A binder at this site on glutathione S-transferase from Pseudomonadota faces a mixed chemical problem. Charged arginines, small hydroxyl groups and nonpolar side chains lie close together, and covering any polar group means making up for the water it loses.

Target sequence: MQLIYSATSPYARKVRMLVIEKGLTDRVEVVIANPLLDPPELLAANPLAKVPALIVEPGFTLFDSPLLCAYLDSLCGPRLIPEAGPERWQVLRREALADGITDAAVSSVMEGRRIESQRSPEWLMRWRSAILRGVVELEKEADPLGARFDLGAIAAAAALAYLDFRLPQIDWRAQAPGLSAWLEAVRGRESFAVTVPPAA

Starting minibinder, 73 residues: MSERDERAVREMEDLIRRGEVNVVNSVIEHHGLTGSELARVARETDSPLVQAHKAEIYSILDDYMLVYGDEPR

The two are predicted to dock like this:
């Protein structure tokens, strides 16, 4: 299988971290899309022209990071998404919360890539507020995050690492000492270490 | 490289000289490129200034493509 990947994408990082945590690295080849893929190759993998995408086999592709994580998790045990019960929905809710933090962060970064006269200070403040509210909510879940490195934990790690990578001016640790300590422990994991985006 | 590509190089150089490389994705829109096409131009140019900033340009173009994909404009 081939994972169409971008080195700076937090959504792609979440999927690759899951691949490593599942021990699937021998079954999933990473293909760097940006800047190396031609548009037709990316469009063949995902009609929305976005990463991450998974080519499972010729004629069968999957895209959007939650679907990729669910599919890849289903391939072998132990499961990082519970198969049933309230724990399943708690893990998926935590993934959705972490992905929502990532979405606000990505929107903030892209606003900063606009020329200054086109930037919205109001939307930058709204996204910052959403990020910090999301982090405070994750902080309340620090004990479950520490107990098991499941999909919710992977998504949280990818989101917080993205804040450090692209928005270091957002001091999220001031409101989340438990997450701060937890993320320092996560840095020792192979899945986190080998997926660090290139410095730029 | 095409004439379009050479104009893209000159605009990237201008942005770098002004300390405005953080908005290099504007070159995509100005010249009807894709993100991957501009990344290829940055990789292949003889411009010493663009080559010295290539890693930063790639990183910014990855951000662009994360949101907008790699579609022709």
């Amino acid at each position: 299988m081939q994972l169409i990947y971008s080195a700076t994408s937090p959504y792609a990082r979440k999927v690759r971290m899951l691949v490593i945590e599942k021990g699937l690295t021998d079954r999933v080849e990473v293909v760097i899309a940006n800047p190396l893929l031609d548009p037709p190759e990316l469009l063949a993998a995902n009609p929305l022209a976005k990463v991450p995408a998974l080519i499972v086999e010729p004629g069968f592709t999957l895209f959007d990071s939650p679907l990729l994580c669910a599919y890849l998790d289903s391939l072998c045990g132990p499961r990082l998404i519970p198969e049933a019960g309230p724990e399943r929905w708690q893990v998926l809710r935590r993934e959705a919360l972490a992905d929502g933090i990532t979405d606000a962060a990505v929107s903030s970064v892209m606003e900063g890539r606009r020329i200054e006269s086109q930037r919205s200070p109001e939307w930058l403040m709204r996204w910052r507020s959403a990020i910090l509210r999301g982090v405070v909510e994750l902080e309340k879940e620090a004990d479950p995050l520490g107990a098991r490195f499941d999909l919710g934990a992977i998504a949280a790690a990818a989101a917080l690492a993205y804040l450090d990578f692209r928005l270091p001016q957002i001091d999220w640790r001031a409101q989340a000492p438990g997450l701060s300590a937890w993320l320092e422990a996560v840095r020792g994991r192979e899945s986190f270490a080998v997926t660090v985006p290139p410095a730029a | 490289m095409s004439e379009r590509d050479e104009r893209a190089v000159r605009e990237m150089e201008d942005l770098i000289r002004r300390g405005e490389v953080n908005v290099v994705n504007s070159v995509i829109e100005h010249h009807g490129l894709t993100g991957s096409e501009l990344a290829r131009v940055a990789r292949e140019t003889d411009s010493p200034l663009v080559q010295a900033h290539k890693a930063e340009i790639y990183s910014i173009l990855d951000d662009y493509m994360l949101v907008y994909g790699d579609e022709p404009r």

Every structure and verdict here comes from computed predictions of the interface, not from measurements of affinity. Each mutant is made from the working design, the best one so far, and compared with it. Substitutions are always in the binder.

## Positions 62, 67 and 69

What happens with glutamate in place of Asp62, isoleucine in place of Val67 and leucine in place of Gly69? In binder helix 4, Asp62 touches target Thr8, while Val67 touches target Met110 and makes a backbone hydrogen bond to target Lys50. Gly69, in the following loop, grazes target Ala49 and Lys50.

The modelled interface deteriorates, so the starting design stays. Glu62 adds a hydrogen bond to the backbone of target Ala7, Ile67 reaches target Val106, and Leu69 meets target Pro39 and Ala49. However, the bond to target Lys50 disappears, along with some packing by binder Val23, Leu66 and Tyr68. These losses may outweigh the gains, but no single substitution can be blamed.

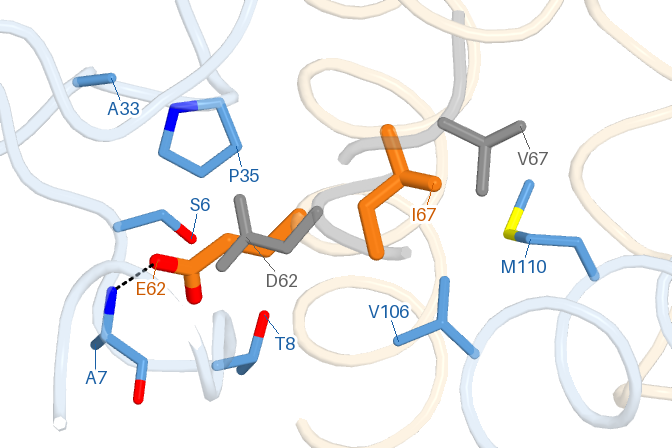
Glutamate in place of Asp62 and isoleucine in place of Val67, with old side chains gray, new ones orange, and target residues including Thr8 and Met110 blue. Dashes in these pictures mark polar contacts in a single prediction; the description keeps to bonds found in a majority of the models.

## Aspartate at 59

Binder Ser59, in helix 4, hydrogen-bonds to target Arg166 through both backbone and side chain. How does aspartate in place of Ser59 fare?

It improves the modelled interface and is carried forward. Asp59 forms a salt bridge with target Arg166 and rests against target Ala200, while binder Asn22 and Met65 gain contacts elsewhere. A carboxylate probably suits the positive arginine better than a neutral hydroxyl does.

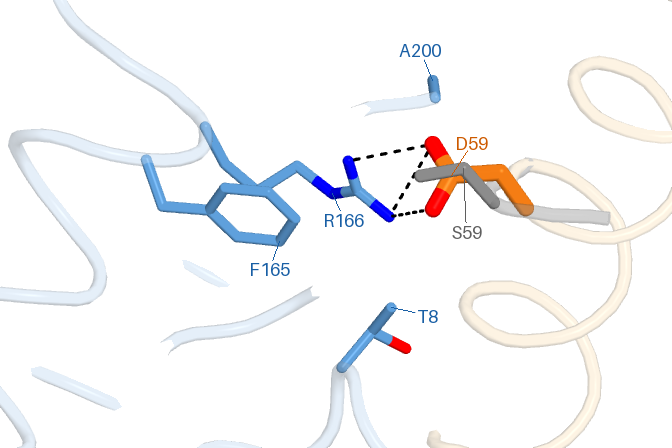
Aspartate in place of Ser59, with target Arg166 and Ala200.

## Aspartate at 30

What follows from aspartate in place of His30, a helix 2 residue that only brushes target Ile115?

The modelled interface is essentially unchanged, and His30 stays. Asp30 finds no lasting partner, although binder Arg43 now touches target Leu36. Position 30 seems too peripheral for the new charge to matter.

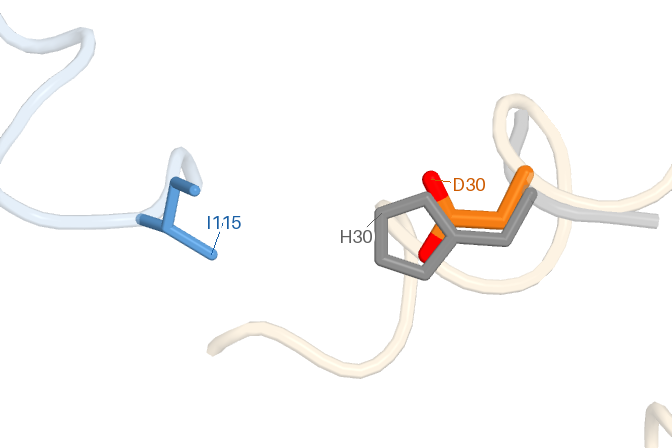
Aspartate in place of His30, with target Ile115.

## Phenylalanine at 66

From helix 4, binder Leu66 lies against target Ser9, Tyr11 and Val106. What does phenylalanine in place of Leu66 do?

The modelled interface improves, and Phe66 joins the working design. The ring keeps those neighbours and adds target Thr8 and Pro10. Binder Asp62 and Asp63 gain hydrogen bonds to target Thr8, though binder Asn22 loses one to target Arg113. The larger, flat side chain likely fills this pocket more completely.

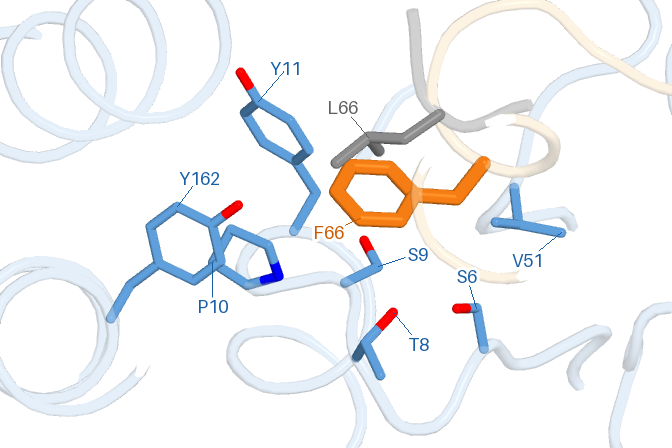
Phenylalanine in place of Leu66, with target Thr8, Ser9, Pro10 and Tyr11.

## Glutamine at 62

Binder Asp62 now hydrogen-bonds to target Ser6 and Thr8 and sits against target Thr8 and Pro35. What is the effect of glutamine in place of Asp62?

Little changes in the quality of the modelled interface, so Asp62 remains. Gln62 keeps the packing without the hydrogen bonds. Those bonds may be worth little overall, since polar groups give up bonds to water to form them.

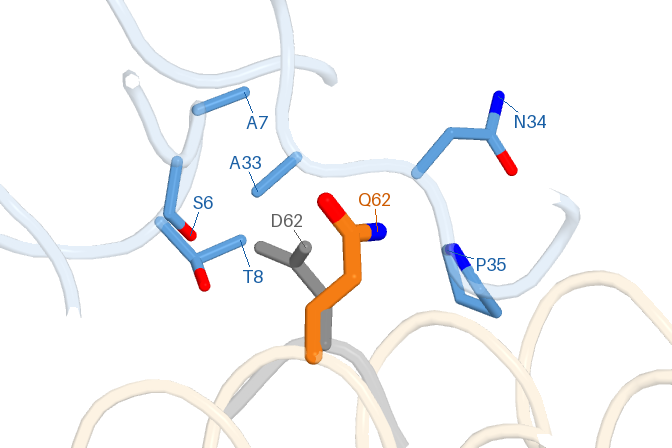
Glutamine in place of Asp62, with target Ser6, Thr8 and Pro35.

## Aspartate at 66

Binder Phe66 contacts target Val106 and the target stretch from Thr8 to Tyr11, which carries several hydroxyls. How does the site respond to aspartate in place of Phe66?

The modelled interface deteriorates sharply, and Phe66 is retained. Asp66 hydrogen-bonds to target Ser6 and Thr8 and touches target Val51, but the ring's broad packing is gone, and binder Asp62 loses its bonds to those same two residues. The new bonds probably cannot repay both the lost packing and the cost of burying a charge.

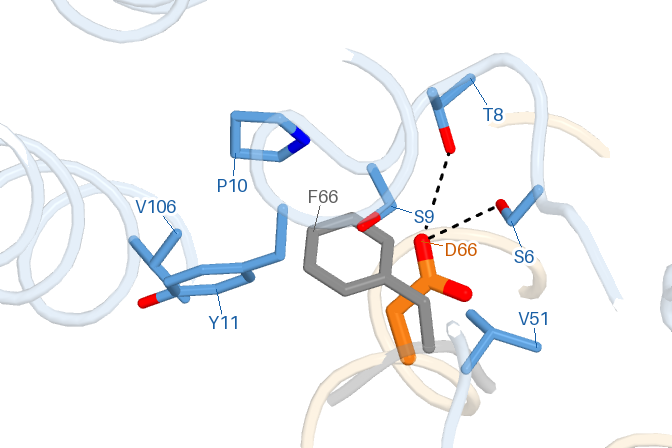
Aspartate in place of Phe66, with target Ser6, Thr8, Tyr11 and Val51.

## Leucine at 25

In helix 2, binder Asn25 lies just within reach of target Met110 and Arg113. What comes of leucine in place of Asn25?

The modelled interface holds about level, and the working design is left alone. Leu25 skims the same two residues, while binder Tyr64 and Met65 lose some packing. The leucine apparently covers too little of the target to help.

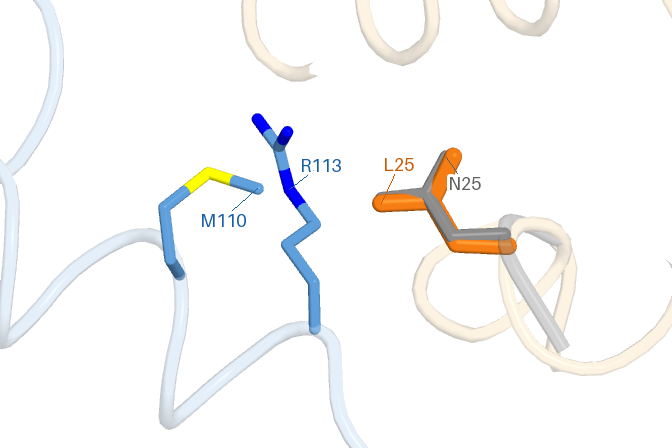
Leucine in place of Asn25, with target Met110 and Arg113.

## Lysine at 71

Binder Glu71, in the terminal loop, makes glancing contact with target Ala49. What happens when lysine in place of Glu71 reverses the charge?

The modelled interface neither improves nor deteriorates appreciably, and Glu71 stays. Lys71 has no consistent target contact, and binder Tyr64 and Met65 again shed some packing. A side chain left mostly in water can presumably carry either charge.

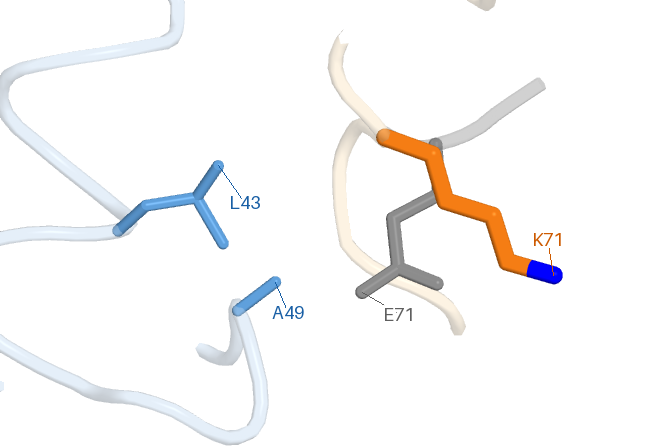
Lysine in place of Glu71, with target Leu43 and Ala49.

## Leucine at 59

Binder Asp59 pairs with target Arg166 and touches target Ala200. How does leucine in place of Asp59 compare?

With this mutant the modelled interface deteriorates, so Asp59 is kept. Leu59 lies against target Pro198 and Ala200, and binder Ser36 reaches target Pro39, but the salt bridge is lost. Aspartate has now outdone both serine and leucine, which suggests that its charge is what counts.

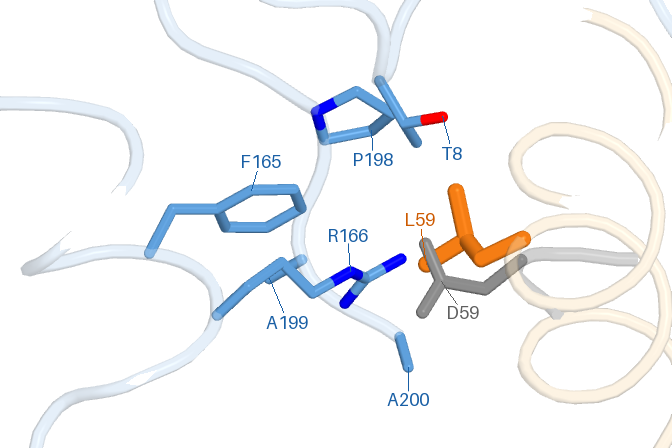
Leucine in place of Asp59, with target Arg166, Pro198 and Ala200.

## Alanine at 26

What results from alanine in place of Ser26, a helix 2 residue resting on target Ile115?

The modelled interface fares much as before, and the substitution is not adopted. Ala26 keeps the contact, and binder Val23 also settles against target Ile115. The serine hydroxyl appears dispensable beside this nonpolar partner.

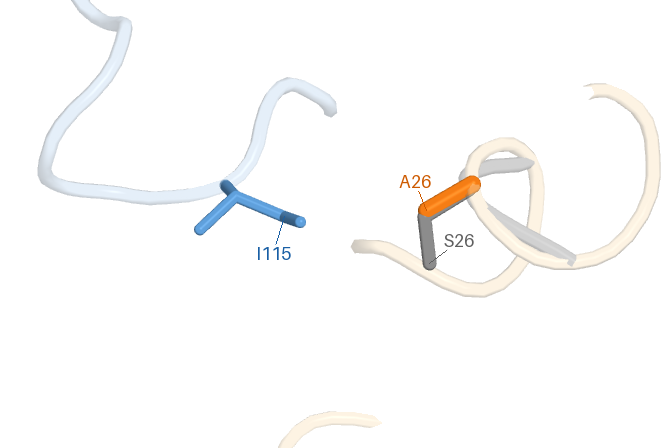
Alanine in place of Ser26, with target Ile115.

## Positions 58, 63 and 65

In binder helix 4, Tyr58 grazes target Pro35 and Leu36, and Met65 touches target Asn34 and Pro35. Between them, Asp63 forms salt bridges with target Arg113 and Arg166 and a hydrogen bond with target Thr8. What happens with isoleucine in place of Tyr58, tyrosine in place of Asp63 and tyrosine in place of Met65?

The modelled interface deteriorates severely, and all three are dropped. The mutant cannot be placed reliably on the target, so its contacts are unknown. Losing a carboxylate shared by two arginines is a plausible cause, but the substitutions are not tested separately.

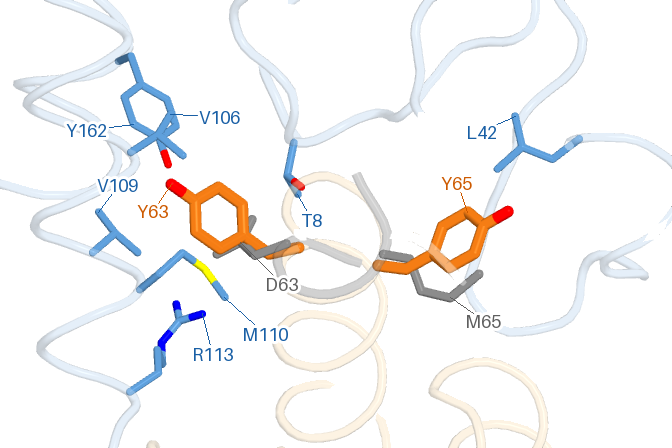
Tyrosines in place of Asp63 and Met65, overlaid on the working design's pose, with target Thr8, Met110 and Arg113.

## Positions 25, 26 and 43

Binder Asn25 skims target Met110 and Arg113, binder Ser26 touches target Ile115, and binder Arg43, in helix 3, leans on target Leu36. What is the combined effect of leucine in place of Asn25, alanine in place of Ser26 and tyrosine in place of Arg43?

Together they improve the modelled interface, and this mutant becomes the working design. Each position keeps its partners. Binder Val23 gains contact with target Ile115, binder Ser36 hydrogen-bonds to the backbone of target Pro35, and binder Asp62 loses its hydrogen bonds. The first two substitutions make little difference singly, so the gain may reflect an aromatic ring suiting target Leu36, or cooperation within the set. Tyr43 is never tested alone.

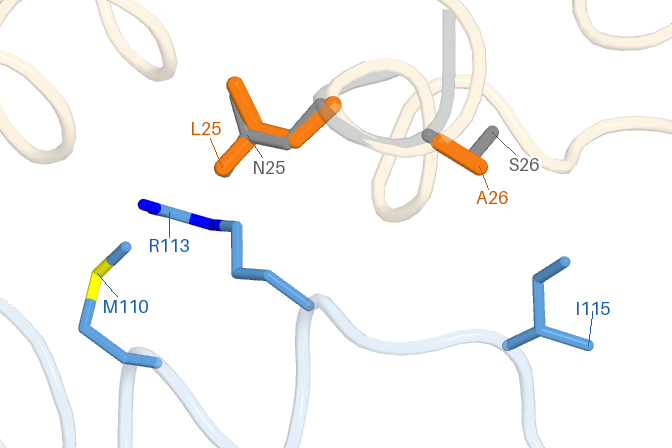
Leucine in place of Asn25 and alanine in place of Ser26, with target Met110, Arg113 and Ile115.

## Glutamate at 66

Binder Phe66 now sits among target Thr8, Ser9, Pro10, Tyr11, Val51 and Val106. What does glutamate in place of Phe66 bring, given its longer reach than aspartate?

The modelled interface deteriorates by a wide margin, and the ring stays. Glu66 hydrogen-bonds to target Ser9 and still touches target Tyr11 and Val106, but loses target Thr8, Pro10 and Val51. Both acids thus find hydrogen bonds yet fare poorly, suggesting that this pocket rewards nonpolar bulk.

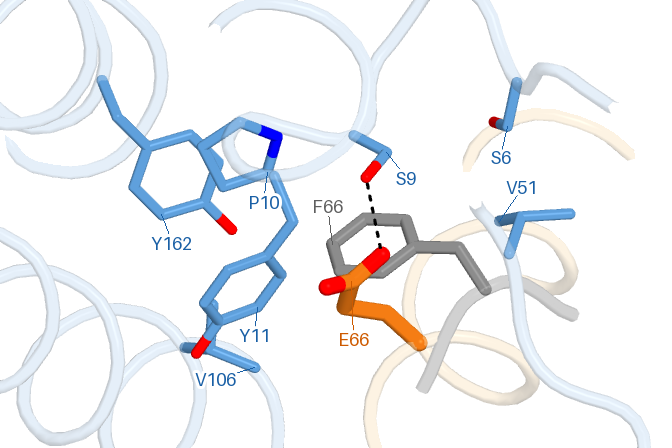
Glutamate in place of Phe66, with target Ser9, Tyr11 and Val106.

## Leucine at 39

Binder Ala39, in helix 3, meets target Pro35 and Leu36. How does this nonpolar patch take leucine in place of Ala39?

The modelled interface deteriorates, leaving Ala39 in the working design. Leu39 touches the same pair, and binder Asp62 even regains its hydrogen bonds to target Ser6 and Thr8. The contacts do not explain the result, though crowding is possible.

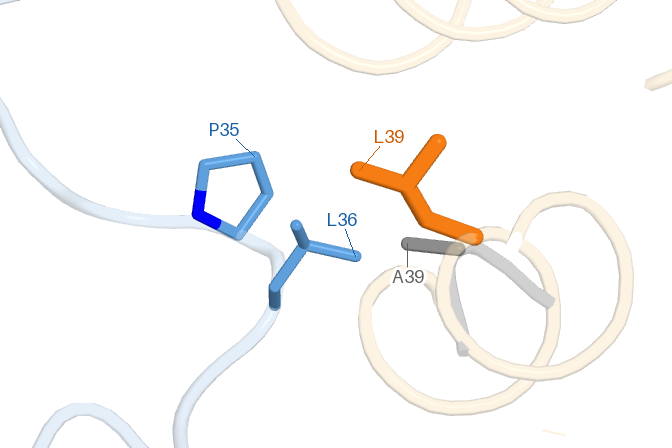
Leucine in place of Ala39, with target Pro35 and Leu36.

## Leucine at 23

From a binder loop, Val23 nestles against target Arg113, Arg114 and Ile115. What difference does leucine in place of Val23 make?

Although only one carbon is added, the modelled interface deteriorates greatly, and Val23 is kept. Leu23 retains only target Arg113. Binder Leu25 also meets that arginine, while binder Ser36 loses its bond to target Pro35. Valine branches closer to the backbone, and that compact shape probably fits this surface better.

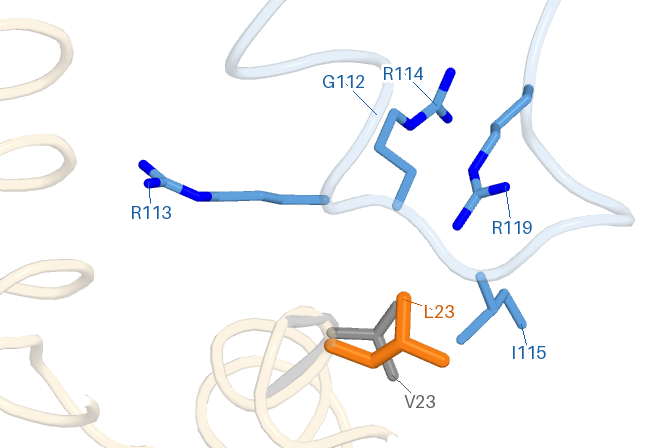
Leucine in place of Val23, with target Arg113, Arg114 and Ile115.

## What the target asks of a binder

The best design carries aspartate in place of Ser59, phenylalanine in place of Leu66, leucine in place of Asn25, alanine in place of Ser26 and tyrosine in place of Arg43. Its modelled interface improves greatly on the starting one and is predicted with confidence.

Final sequence: MSERDERAVREMEDLIRRGEVNVVLAVIEHHGLTGSELARVAYETDSPLVQAHKAEIYDILDDYMFVYGDEPR

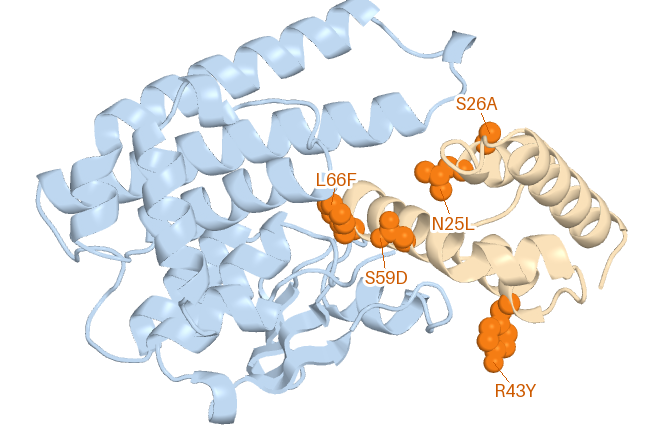
The whole final complex, with the target pale blue, the binder pale orange and side chains that differ from the start as orange spheres.

The predictions favor an interface centred on binder helix 4, with an aromatic ring at 66 filling the pocket around target Pro10, Tyr11 and Val106, and a carboxylate at 59 facing target Arg166. Binder Asp63, bridging target Arg113 and Arg166, also looks worth keeping, though the evidence is less direct. On the flanks, they favor compact nonpolar residues: valine at 23 against target Arg113 to Ile115, and alanine at 39 against target Pro35 and Leu36. Binder Leu25, Ala26 and Tyr43 are supported as a set.

They argue against acids at 66, trading the charge at 59 for leucine, and enlarging 23 or 39 to leucine. Changing the charge at peripheral positions 30 and 71 brings little predicted benefit, and extra hydrogen bonds alone are a poor guide to a better modelled interface.